User: A tryptophan sits on a strand at the binding site of this zinc ribbon domain-containing protein from Eubacteriales. How does my nanobody meet that surface?

Target: MFEKLHSTSQYKIVEETANGRRYCFYCDVSKTAVFTTGPVCADSPETELLLAWGQARSYFNGCSECGRWIRDEAYNIDEMKCIECAPNKIIPRFCTDCGSPLESGTDRCPRCGRQPGNRVAAG

Starting nanobody: QVQLQESGGGLVQAGGSLRLSCAASGSDGPLPRMGWYRQAPGKQRELVAVIMGGGTYYADSVKGRFTISRDNAKNTVYLQMDSLRPEDTAVYYCNARDWGGFGDHYWGQGTQVTVSS

Predicted complex (target, then binder):
């Protein structure tokens, strides 16, 4: 049923605590952070990852063509595909310092206030 | 099969307010994500706001003016739109995602919001 979908997005373990490990999940297209979990602990690394992903999954969209996991800003909702598989007419830009999406015509990042270099997700 | 019905659109002067509602039916359990998109003439459909089990997200263009909320007992999501501007004029679509594979998106028919100067 879900053979195309990757099991999770790309991720890093960003903290280890007595109550478990915290995972940060990234958009597979923009390479920017989307969601950082609370502490997760399980009997195996595989189960731990699945529990962590369970916290993050609703923040992502699955690309129906390539199976990657994509933040809203890099996803063509009408095609149900990432912007690499179905390019939008407007290509989103992201702040290189903090990863926040940048609106067209904006010269400063709304989250961090800097004038970041732009990275365009290219097909 | 999830079915979505929007209401609350209309014509309003700039600076005014509207409240959109979206009632969901046909779900066998909690929907992990519900929200609103909008489409102005000649533009792509864009995200406005979403509500998930653990939080909310707003497009930067509406942050501070729009508020999304949910009444789980009525299986209904709301969009309170304050300080409306002419550029908010669009068809507003309710959207929901279930727990299926690609996170299938369900759409309402849309409700027109027109903000006059």
């Amino acid at each position: 049923m879900f053979e195309k979908l990757h099991s999770t997005s790309q991720y890093k373990i960003v903290e280890e605590t007595a109550n478990g490990r915290r995972y940060c999940f990234y958009c597979d297209v923009s390479k920017t952070a989307v969601f950082t979990t609370g502490p997760v602990c399980a009997d195996s690394p595989e189960t731990e990852l699945l529990l962590a992903w369970g916290q993050a999954r609703s923040y992502f969209n699955g690309c129906s063509e390539c199976g990657r996991w994509i933040r809203d800003e890099a996803y063509n909702i009408d095609e149900m595909k990432c912007i690499e598989c179905a390019p939008n007419k407007i290509i989103p830009r992201f702040c290189t310092d903090c990863g926040s999406p940048l609106e067209s015509g904006t010269d400063r990042c709304p989250r961090c206030g800097r004038q970041p270099g732009n990275r365009v997700a290219a097909g | 099969q999830v079915q979505l019905q929007e209401s609350g659109g209309g014509l309003v002067q700039a600076g005014g307010s509207l409240r959109l509602s979206c009632a969901a039916s046909g779900s066998d359990g909690p929907l992990p994500r519900m929200g609103w998109y909008r489409q102005a003439p000649g533009k792509q459909r864009e995200l406005v706001a979403v509500i998930m089990g653990g939080g909310t997200y707003y497009a930067d263009s509406v942050k501070g003016r729009f508020t999304i909320s949910r009444d789980n007992a009525k299986n209904t999501v709301y969009l309170q739109m304050d300080s409306l501007r002419p550029e908010d004029t669009a068809v507003y679509y309710c959207n929901a995602r279930d727990w299926g594979g690609f996170g299938d998106h369900y759409w309402g028919q849309g409700t027109q919001v027109t903000v006059s100067s």

Model: All structures and effects here come from a prediction model, so real binding may differ. Numbering runs sequentially along each chain, without an antibody scheme.

That tryptophan is the target's W69. Binder R33 and R97 hydrogen-bond to the target backbone around S58, while framework Y37 and W107 rest on target I77. Binder R33 and R45 form salt bridges with target D72 and D78, respectively. Each mutant edits the binder and is compared with the template, the best design so far.

User: What about Y to H at position 57 and G to D at position 101?

Model: Y57, in CDR2, packs against and hydrogen-bonds to target E73. The backbone of G101, in CDR3, bonds to target R57. The pair is predicted to boost binding greatly and becomes the template. H57 keeps its hydrogen bond and packs on target D72, while binder H105 gains target M80. Histidine may fit this acidic patch better, though D101 could also contribute.

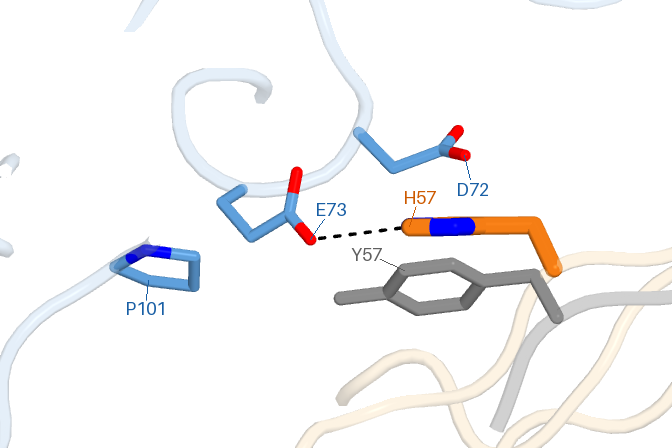
Y to H at position 57 near target D72 and E73, with the old side chain gray, the new orange and target residues blue. Dashes in these pictures mark polar contacts in a single prediction; the text goes by what most predictions agree on, which may be fewer bonds.

User: Next, G to D at position 100, F to P at position 102 and G to N at position 103?

Model: The glycines graze target R57 and M80, respectively, and F102 covers target F2, L5, C63 and S64. These edits are expected to help and carry forward. In a shifted pose, P102 packs against target L5 and W69, N103 hydrogen-bonds to the target's G62 backbone, and D100 has no steady partner. Replacing glycines and adding proline may stiffen CDR3 in a useful shape.

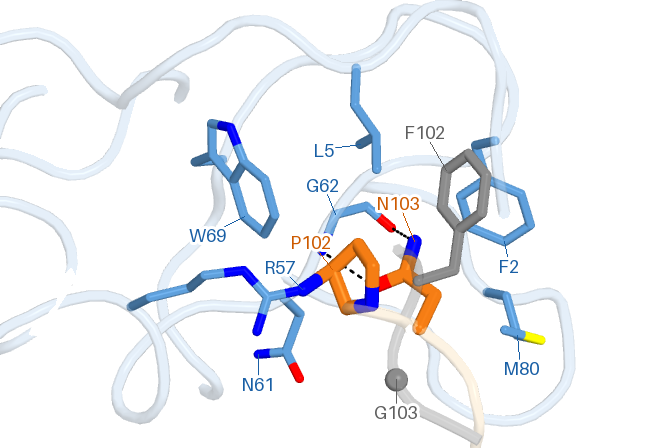
F to P at position 102 and G to N at position 103, near target L5, G62 and W69.

User: P to F at position 32, G to F at position 54 and N to F at position 103?

Model: P32, in CDR1, brushes target S58; G54, in CDR2, brushes target Y59; N103 contacts target G62 and M80. Binding is predicted to weaken. F32 packs on S58 and F103 spreads across target F2, L5 and M80, but the G62 hydrogen bond disappears. Extra hydrophobic contact may not repay that loss.

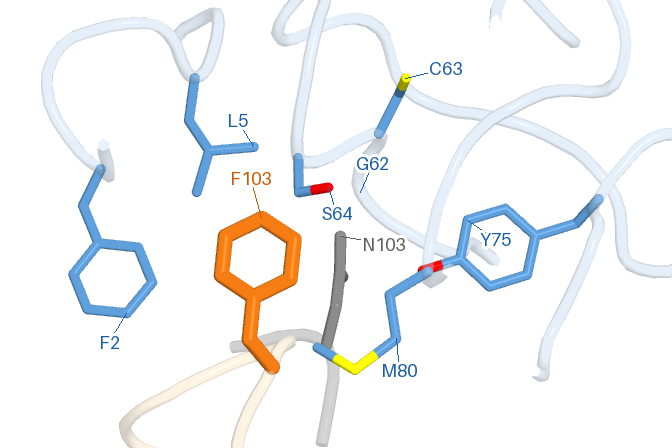
N to F at position 103, near target F2, G62 and M80.

User: P to Y at position 32, G to S at position 54 and G to A at position 55?

Model: P32 skims target S58, and both glycines skim target Y59. This is expected to hurt badly. No reliable pose emerges, so contacts offer no explanation.

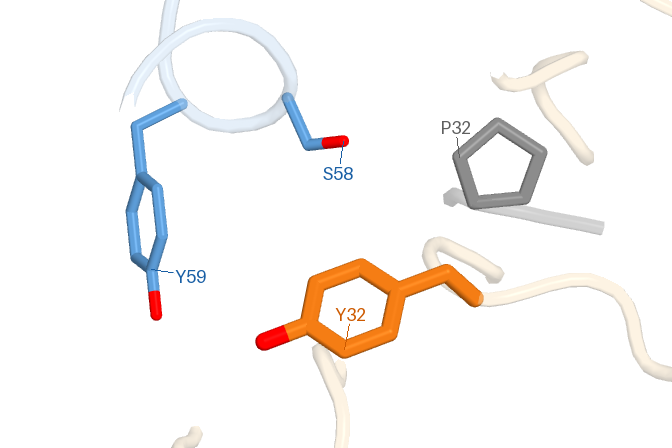
P to Y at position 32, near target S58 and Y59.

User: R to K at position 33, G to L at position 54 and P to Q at position 102?

Model: R33 links target S58 and D72, G54 lies by target Y59, and P102 meets target L5 and W69. The mutant is predicted to diminish binding sharply, and its placement is uncertain. Lysine keeps the charge but may not bridge two partners as arginine's broad tip does.

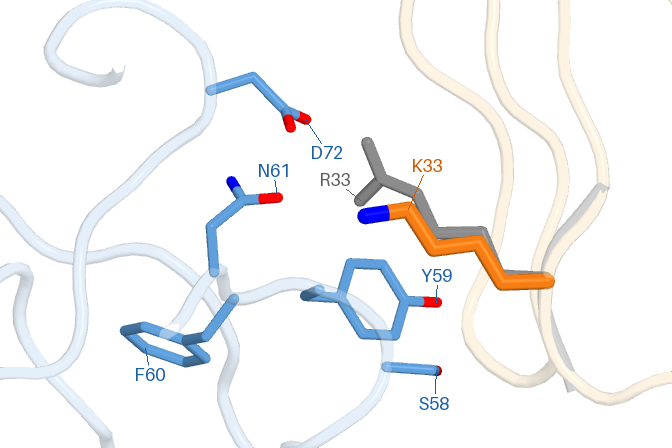
R to K at position 33, near target S58 and D72.

User: R to M at position 97 and P to G at position 102?

Model: R97 hydrogen-bonds to the target's F60 backbone, and P102 rests on target L5 and W69. A large drop in binding is predicted. M97 only grazes the target and G102 makes no lasting contact, plausibly because methionine cannot donate that bond and glycine lacks a side chain for packing.

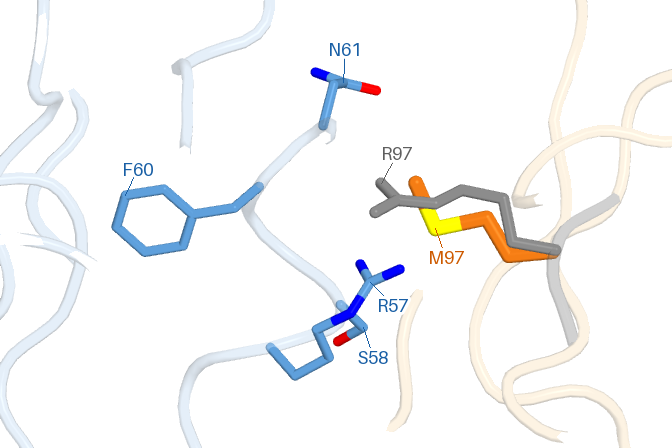
R to M at position 97, near target F60 and N61.

User: P to S at position 32 and G to T at position 54?

Model: Both touch the target lightly, at S58 and Y59. The pair is expected to hurt severely, leaving no dependable pose. Proline's rigidity or glycine's freedom may matter for loop shape.

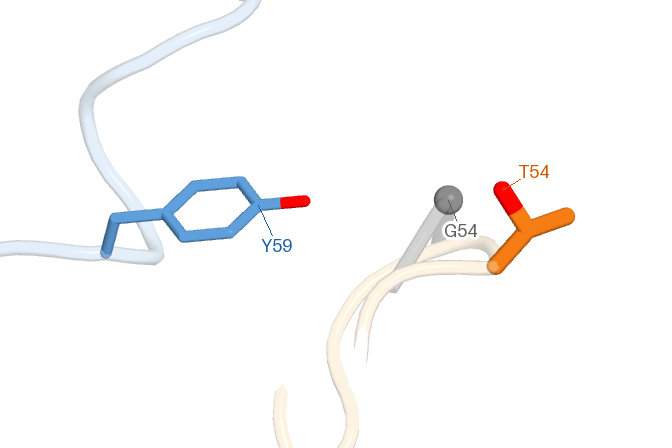
G to T at position 54, near target Y59.

User: G to M at position 55, P to Y at position 102 and H to I at position 105?

Model: G55 grazes target Y59, P102 meets target L5 and W69, and H105 leans on target I77. Predicted binding weakens greatly. The model cannot place this mutant confidently, so the cause is unclear.

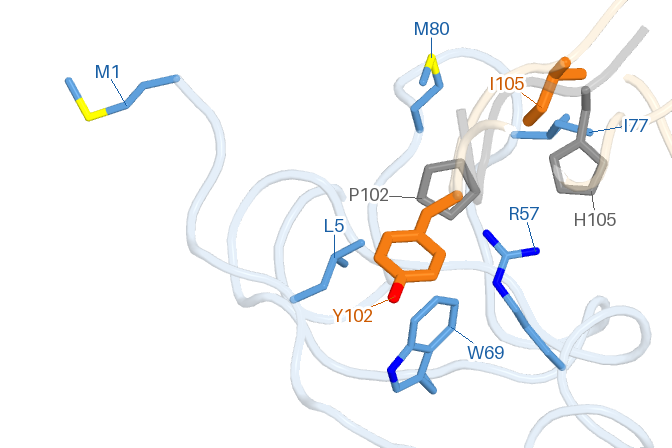
P to Y at position 102 and H to I at position 105, near target W69 and I77.

User: P to A at position 32, R to F at position 97 and D to V at position 101?

Model: P32 brushes target S58, R97 bonds to target F60, and D101 now touches target M1. These edits are expected to hurt heavily, with no trustworthy pose. Like methionine, phenylalanine cannot supply arginine's hydrogen bond, which may contribute.

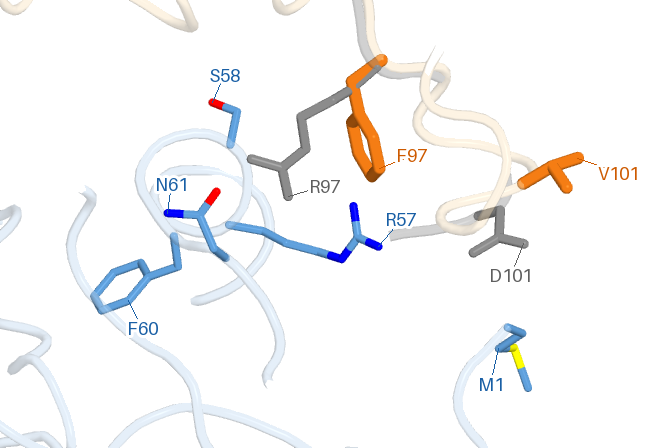
R to F at position 97 and D to V at position 101, near target M1 and F60.

User: P to I at position 32, G to N at position 55 and D to S at position 101?

Model: The old residues lie by target S58, Y59 and M1, respectively. Binding is predicted to diminish steeply. The pose is unresolved, and no edit can be singled out.

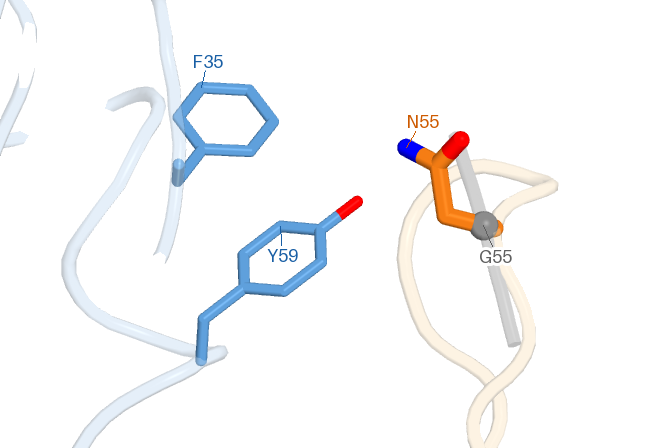
G to N at position 55, near target F35 and Y59.

User: W to F at position 99 and N to Q at position 103?

Model: W99, in CDR3, skims target R57, and N103 bonds to target G62. The pair is predicted to weaken binding. F99 gains contact with target R57 and S58, but Q103 trades G62 for target F2, and P102 leaves target W69. The longer amide may fit less well.

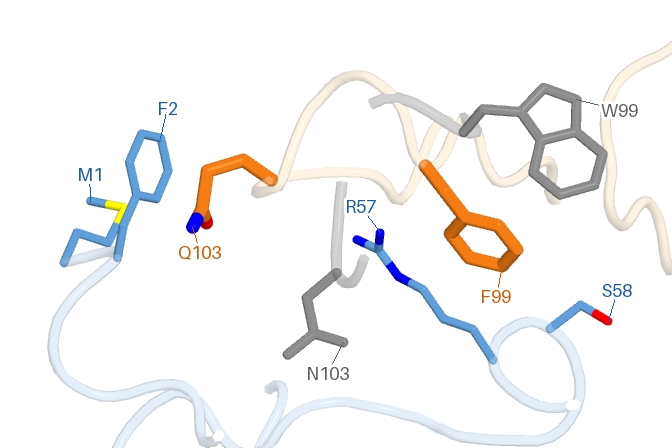
W to F at position 99 and N to Q at position 103, near target F2, R57 and S58.

User: P to H at position 32, H to Y at position 57 and W to E at position 99?

Model: P32 and W99 graze target S58 and R57, while H57 contacts target D72 and E73. This is expected to hurt considerably. H32 gains a hydrogen bond to S58, but binder R33 stops packing there, and Y57 keeps only the E73 bond. Those losses may contribute.

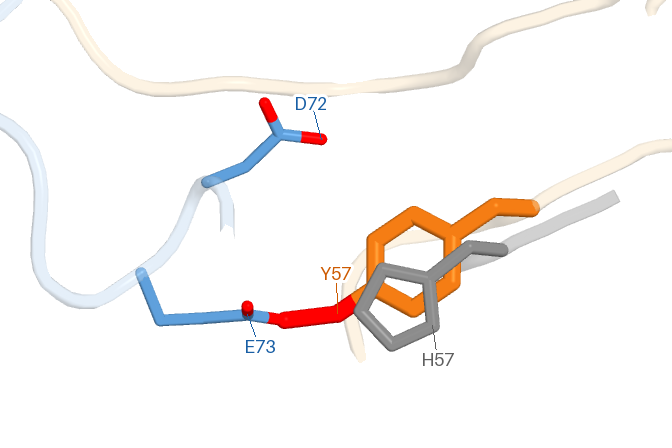
H to Y at position 57, near target D72 and E73.

User: M to W at position 52 and P to T at position 102?

Model: M52, in CDR2, lies against target S58 and Y59, and P102 against target L5 and W69. Much weaker binding is predicted, without a credible pose. Tryptophan may be too bulky, or proline may be missed.

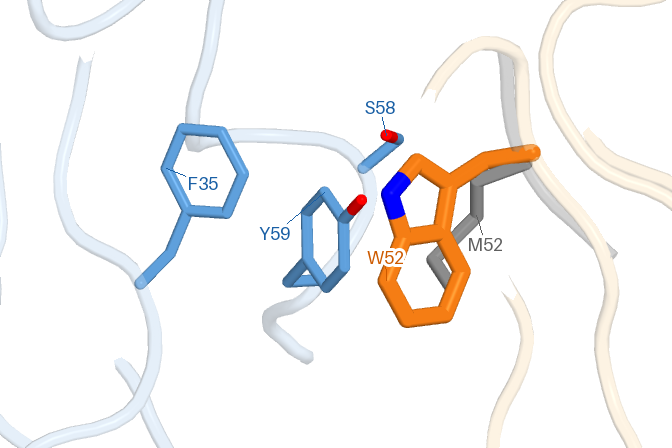
M to W at position 52, near target S58 and Y59.

User: M to I at position 52, G to I at position 55 and H to R at position 105?

Model: M52 packs on target S58 and Y59, G55 brushes Y59, and H105 touches target I77. The mutant is predicted to strengthen binding and becomes the template. I52 and I55 keep the old contacts, while R105 has no steady partner. The pose shifts: P102 gains target F2 and a backbone hydrogen bond with target G62, and N103 bonds to target Y75. The benefit may come indirectly, through reseating CDR3.

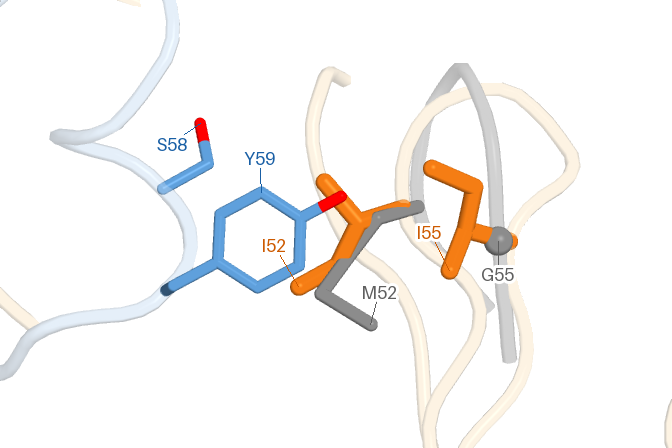
M to I at position 52 and G to I at position 55, near target S58 and Y59.

User: L to F at position 31, H to S at position 57 and Y to I at position 58?

Model: None of these CDR1 and CDR2 residues steadily touches the target in this template. The edits are expected to hurt greatly, and no firm pose remains. Contacts do not explain it; these residues may support the loops.

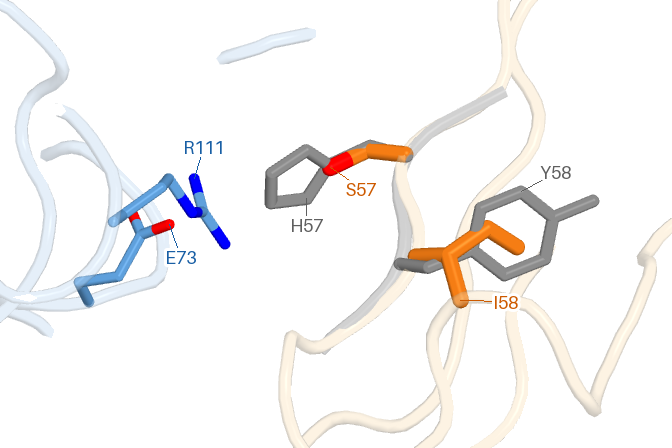
H to S at position 57 and Y to I at position 58, near target E73 and R111.

User: H to R at position 57, D to Y at position 100 and P to M at position 102?

Model: H57 lacks a steady partner, D100 grazes target R57, and P102 engages target F2, L5, G62 and W69. Binding is predicted to diminish drastically, with the placement in doubt. Losing proline may loosen the backbone that meets G62.

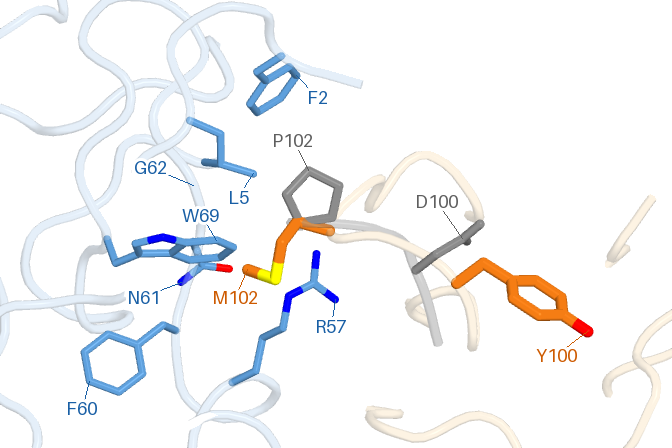
D to Y at position 100 and P to M at position 102, near target R57, G62 and W69.

User: Which design is best overall, and what does this target want?

Model: The template carrying I52, I55, H57, D100, D101, P102, N103 and R105 is predicted to bind far better than the start, with moderate confidence in its interface.

Final nanobody: QVQLQESGGGLVQAGGSLRLSCAASGSDGPLPRMGWYRQAPGKQRELVAVIIGGITHYADSVKGRFTISRDNAKNTVYLQMDSLRPEDTAVYYCNARDWDDPNDRYWGQGTQVTVSS

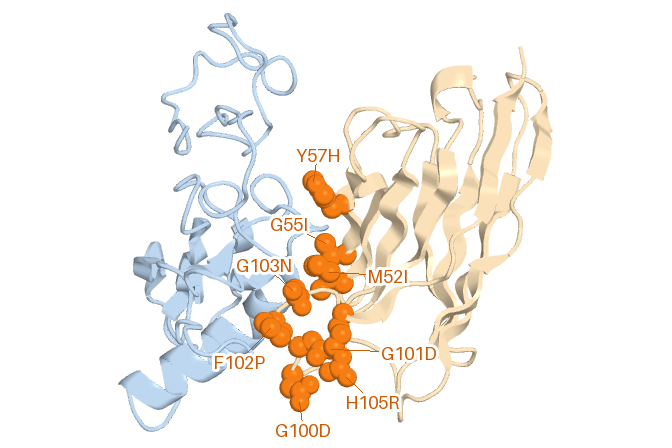
The final complex, target pale blue and binder pale orange, with changed side chains as orange spheres.

The predictions favor arginines at binder positions 33 and 97 for hydrogen bonds to the target's S58 and F60 backbone, with R33 and R45 pairing with target D72 and D78. They favor aromatic Y37 and W107 against target I77, and a medium hydrophobic residue at position 52 against target Y59. In CDR3, they favor proline at position 102 on the target's F2, L5 and W69 patch, followed by a short amide at position 103.

They disfavor replacing binder P32, G54, R97 or P102, or enlarging N103, although every mutant combines edits, so each position's role remains an inference.